Fitting a minibinder to a helix-turn-helix protein

The surface this binder covers is mostly helical, a stretch of aromatic and aliphatic side chains with a few charged residues among them. It belongs to a helix-turn-helix conjugative transposon-like domain-containing protein from Bacillota. All structures and binding effects here are computed, not measured, and may be mistaken.

The target sequence, possibly one domain of the protein: MEKEGIGVIAEKSNGFLEMVKKAQQGDKECMDKILDYFNADIEYLSRYIMLPREDAIQTLKIELMSIIHYQL

The starting design, a 77-residue minibinder: HVDIVEHPPKVFLRAFKKMAKKTPEAIKVAKKVEKFLDNMEKEVESKNLSEEEKDAYYEEKFADYKKFMKNLREEFQ

The binder's first helix lays Pro8, Phe12 and Phe16 against hydrophobic target residues, including Phe38 and Leu45. Its second helix meets target Tyr48, and its third forms salt bridges with target Asp41. Each candidate is made from the best design so far and compared with it, and only improvements carry forward.

The first candidate combines Ala26Leu in the second helix with Tyr65Leu and Met69Phe in the third, and computed binding goes down. Originally, Ala26 rests on target Tyr48, Met69 touches target Asp41, and Tyr65 meets target Phe38 while hydrogen bonding to Asp41. Leucine cannot make that bond, but the mutant has no reliable placement, and the blame cannot be divided.

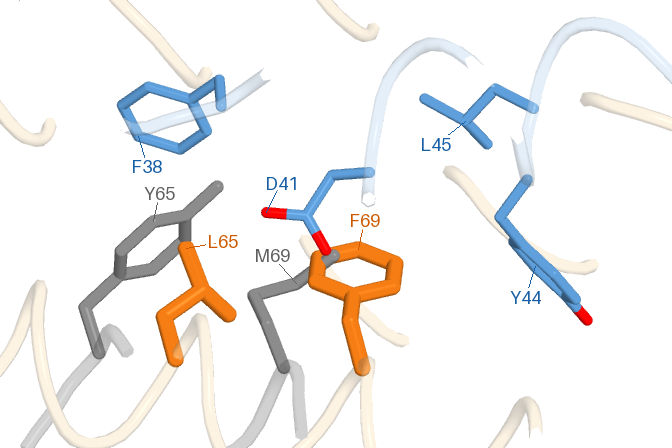
Met69Phe and Tyr65Leu near target Phe38, Asp41 and Tyr44, with old side chains gray, new ones orange and target residues blue. The close-ups each come from a single predicted structure, whose polar contacts are dashed; the description keeps to bonds found in a majority of the models.

Ala26Leu alone is predicted to be deleterious. Where alanine sits against target Tyr48, leucine leaves the binding arrangement uncertain. There may be room for little more than a methyl group beside that ring.

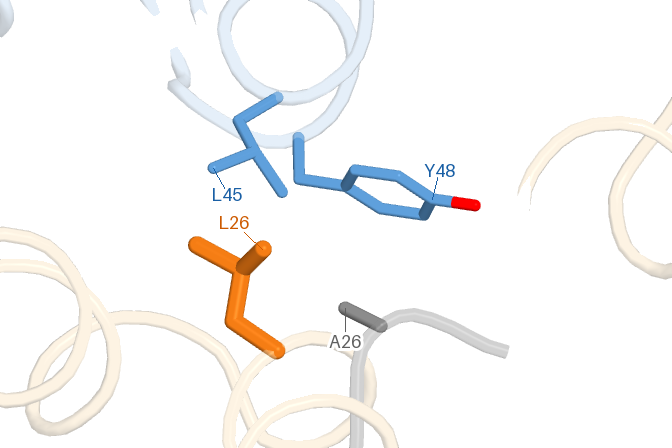
Ala26Leu beside target Leu45 and Tyr48.

Glu25Met, one position earlier, is predicted to be neutral and is not kept. Methionine still lies against target Tyr48 but gives up glutamate's hydrogen bond to it, and some contacts elsewhere lapse. The bond seems to be worth little, perhaps because water competes for it.

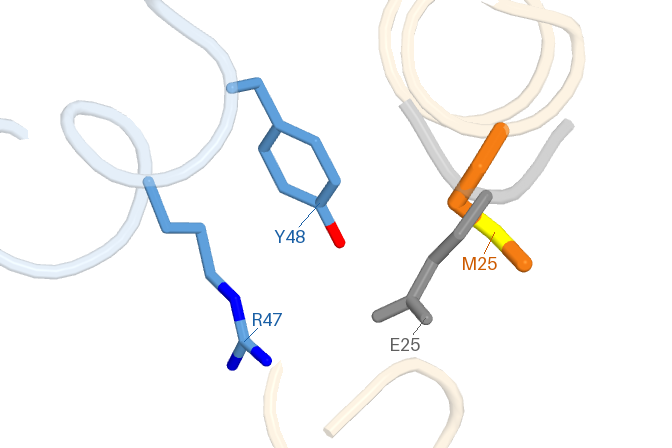
Glu25Met with target Arg47 and Tyr48.

With Glu59Gln in the third helix, predicted affinity is about unchanged, so glutamate stays. It accepts hydrogen bonds from the backbone of target Phe16 and Leu17, whereas glutamine only grazes target Ser13 and Phe16. These bonds also appear dispensable, possibly because they barely repay the cost of stripping water from a charge.

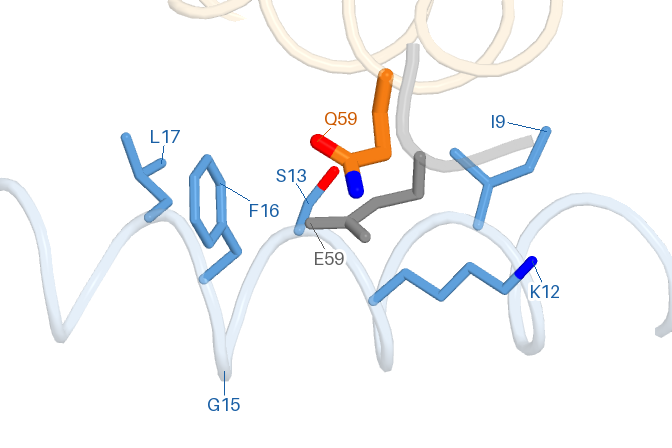
Glu59Gln near target Ser13, Gly15, Phe16 and Leu17.

Val29Ala shortens a side chain in the second helix and underperforms in silico. Valine leans on target Tyr48, and with alanine the complex can no longer be modelled with confidence. The missing methyl groups probably help cover the tyrosine ring.

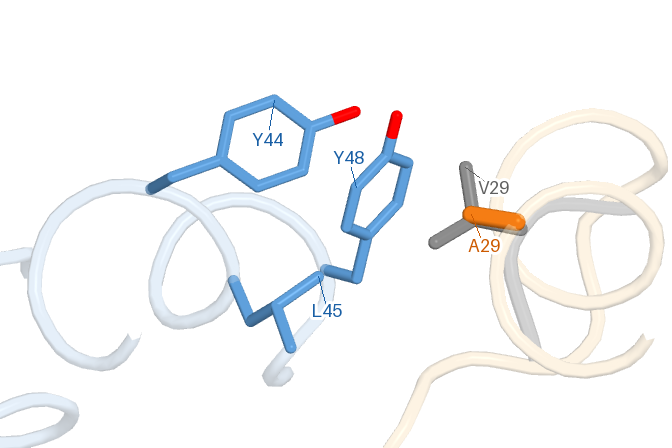
Val29Ala with target Tyr44, Leu45 and Tyr48.

Next comes Pro8Asp in the first helix, and predicted affinity decreases. Proline nestles among target Phe16, Val20 and Phe38, while the aspartate version finds no dependable fit. A likely reason is the cost of burying a negative charge in such an oily patch.

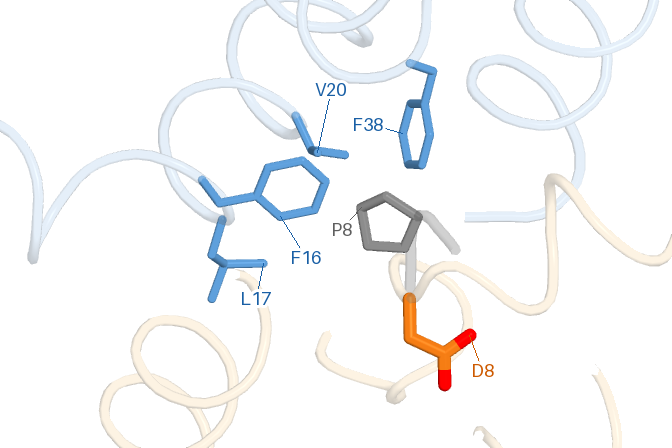
Pro8Asp among target Phe16, Leu17, Val20 and Phe38.

Phe12Lys, a turn further along, is predicted to be deleterious. The phenylalanine lies at the heart of the interface, touching target Phe38, Asp41, Ile42, Leu45 and Leu64. No convincing complex emerges with lysine, whose slim, charged side chain is presumably a poor substitute for a broad nonpolar ring.

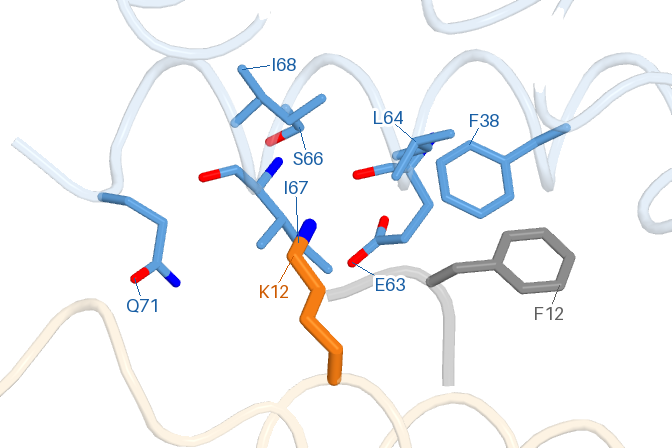
Phe12Lys laid onto the earlier design's pose, near target Phe38, Leu64 and Ile67.

Phe16Arg, Ala26Asp and Lys66Gln alter all three helices at once, and computed binding goes down. Binder Phe16 normally contacts target Leu45, Tyr48 and Ile49, Ala26 shares that tyrosine, and Lys66 forms a salt bridge with target Asp41. The mutant's position is unresolved. New charges at nonpolar contacts could be responsible, as could the missing bridge.

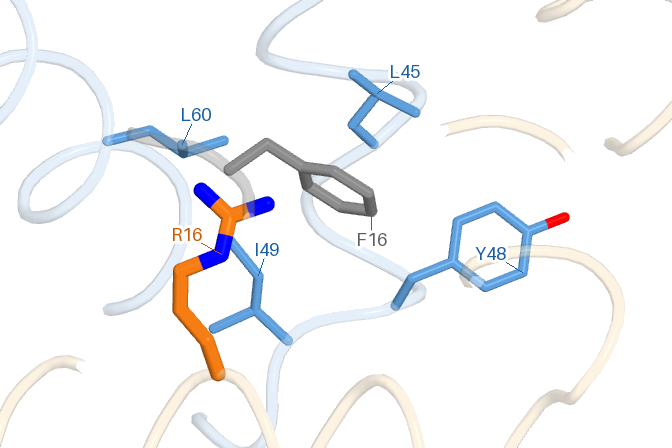
Phe16Arg laid onto the earlier design's pose, near target Leu45, Tyr48 and Ile49.

The candidate carrying Met69Trp in the third helix underperforms in silico. Flexible methionine fits against target Asp41, but the tryptophan version has no trustworthy placement. Its rigid double ring may be too bulky for the space.

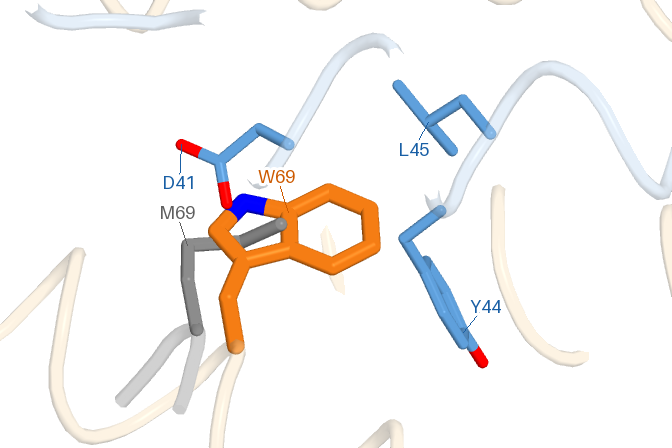
Met69Trp beside target Asp41, Tyr44 and Leu45.

With His7Leu in the first helix, predicted affinity increases sharply, making this the best design so far. Neither residue touches the target steadily, so direct contacts do not explain the gain. Elsewhere, binder Tyr58 reaches target Leu17 and binder Arg73 hydrogen bonds to the backbone of target Ala40, while some other contacts fade. Leucine favors helices more than histidine does and might steady this end of the binder.

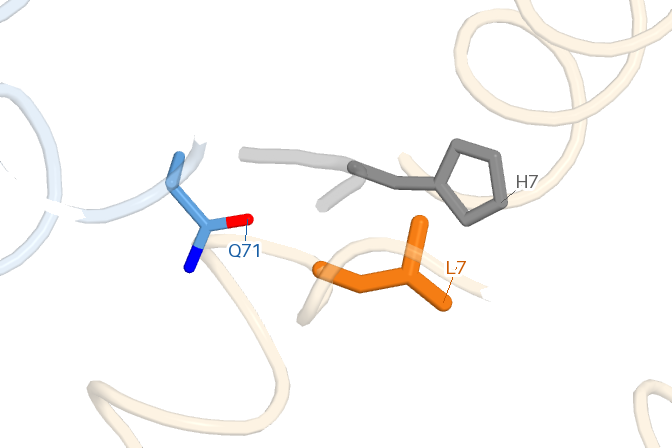
His7Leu with target Gln71.

On that background, Glu51Phe in the third helix is predicted to be strongly deleterious. Glutamate has no lasting target contact, whereas phenylalanine reaches target Leu17. Meanwhile, binder Phe12, Met69 and Leu72 lose their respective contacts with target Phe38, Leu45 and Tyr44. A gain at the rim apparently comes at the expense of more valuable packing.

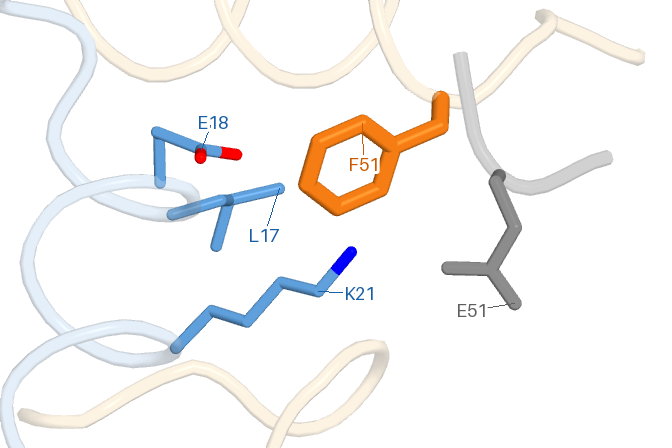
Glu51Phe near target Leu17, Glu18 and Lys21.

Phe12Ile, Glu25Ala and Ala26Tyr arrive together, and computed binding goes down steeply. Beforehand, Phe12 touches target Phe38, Ile42 and Leu45, and the other two meet target Tyr48. Afterward there is no credible docked structure. Losing the ring at 12 and crowding position 26 would both fit earlier results, though neither is isolated here.

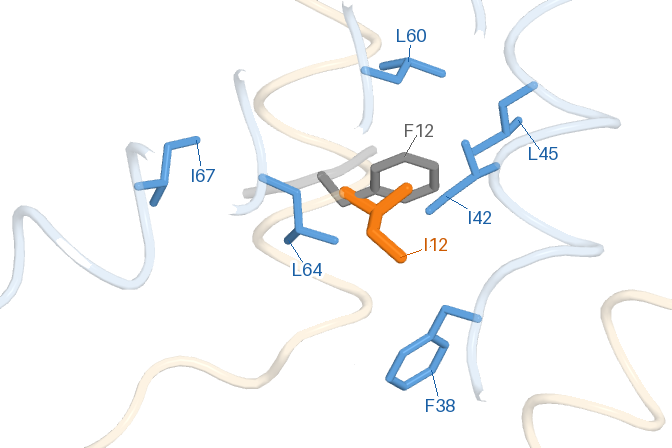
Phe12Ile among target Phe38, Ile42, Leu45 and Leu64.

Leu72Gln, late in the binder's third helix, underperforms in silico. Both side chains lie against target Tyr44, but a polar amide probably suits the ring less well. Despite some new contacts nearby, binder Phe16 loses target Ile49, and hydrogen bonds to the backbone of target Ala40 and Arg47 disappear.

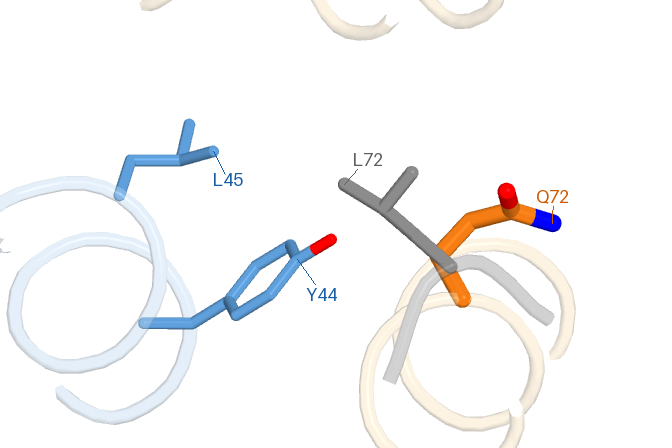
Leu72Gln beside target Tyr44 and Leu45.

Pro8Leu is predicted to be beneficial and joins His7Leu in the best design so far. Proline at this stage touches only target Phe16. With leucine, the binder shifts and position 8 meets target Phe38, Asp41, Ile42 and Leu45. Binder Phe12 gives up Phe38 and Ile42, while binder Val2 and Ile4 join the interface. Together with the aspartate result, this suggests that the site rewards nonpolar bulk.

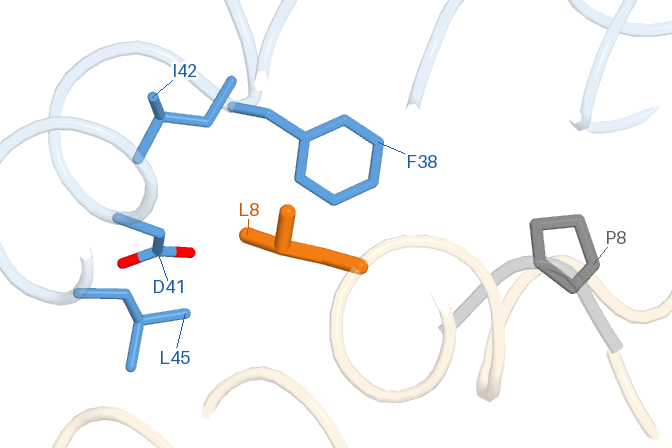
Pro8Leu near target Phe38, Asp41, Ile42 and Leu45, with the old binder laid onto the new pose.

Lys10Arg and Val11Leu in the first helix come with Glu25Lys in the second, and computed binding goes up, so all three are kept. Arg10 loses lysine's contact with target Ile67, and Lys25 merely brushes target Tyr48, without glutamate's hydrogen bond. Val11 touches target Leu60, Glu63, Leu64 and Ile67, whereas Leu11 sits on Ile67 and Gln71. The binder shifts again, bringing its Phe12 onto target Leu60 and Leu64 and its Ile4 onto target Leu72. Better seating of the first helix may explain the gain, but no single mutation can claim it.

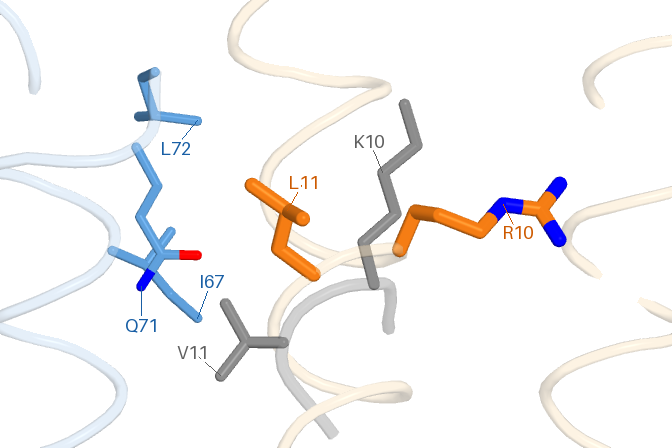
Val11Leu and Lys10Arg near target Ile67, Gln71 and Leu72, with the old binder laid onto the new pose.

When Phe12Leu is made in this design, predicted affinity decreases greatly. Leucine retains target Phe38, Leu45 and Leu60 but loses the ring's contacts with Leu64 and Ile67. The binder moves, and its Leu11 and Phe16 part from target Gln71 and Ile49, respectively. Hydrophobicity alone seems insufficient here, where the ring's size and shape probably let it span the pocket.

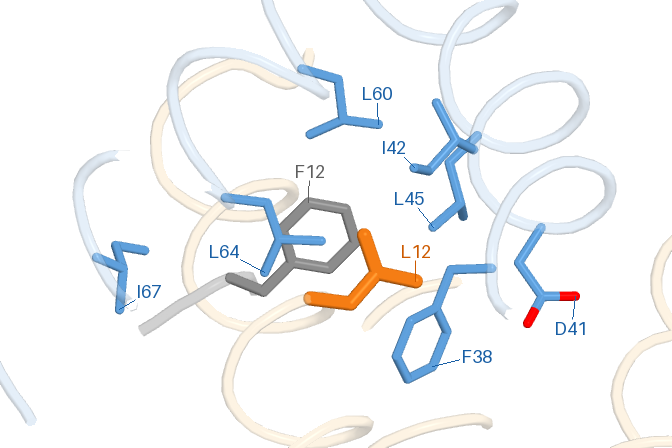
Phe12Leu among target Phe38, Leu45, Leu60, Leu64 and Ile67.

Leu8Ala underperforms in silico by a wide margin. In the best design so far, Leu8 is tucked among target Phe16, Phe38, Leu64 and Leu72, and trimming it leaves no well-defined complex. Alanine is likely too short to fill that space, which agrees with a preference for a large nonpolar residue.

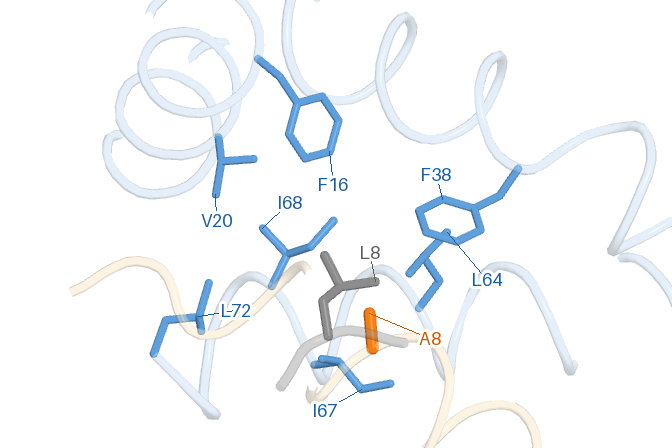
Leu8Ala among target Phe16, Phe38, Leu64 and Leu72.

The best design overall carries His7Leu, Pro8Leu, Lys10Arg, Val11Leu and Glu25Lys. It far outperforms the starting design in silico, and its interface is modelled with confidence.

Its sequence: HVDIVELLPRLFLRAFKKMAKKTPKAIKVAKKVEKFLDNMEKEVESKNLSEEEKDAYYEEKFADYKKFMKNLREEFQ

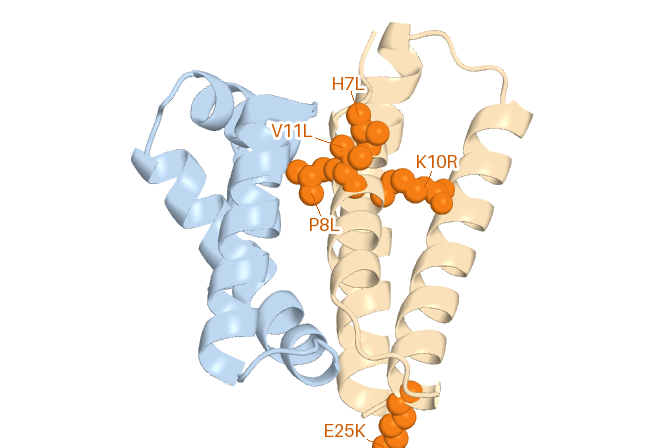
The whole final complex, with the target pale blue, the binder pale orange and side chains that differ from the start as orange spheres.

Against this target, the predictions favor a first helix with a substantial hydrophobic face. Leucine at 8 and phenylalanine at 12 cover the patch around target Phe38 and Leu64, flanked by binder Ile4, Leu11, Phe16 and Met19. Leucine is also favored at 7, where it ends up touching target Leu72, although its benefit appears before that contact does.

Around target Tyr48, the predictions favor a close fit, with a small alanine at binder position 26 and valine at 29, while binder Lys21 hydrogen bonds to the neighboring target backbone. In the third helix, they prefer flexible methionine at 69 and nonpolar leucine at 72. Binder Lys66 and Arg73 keep their salt bridges to target Asp41, though neither is tested alone, and the hydrogen bonds from positions 25 and 59 look optional.

The changes to avoid are aspartate or alanine at 8, loss of the aromatic ring at 12, extra bulk at 26 or 69, a shorter side chain at 29, a polar one at 72, and a new rim contact, such as phenylalanine at 51, that costs packing at the center.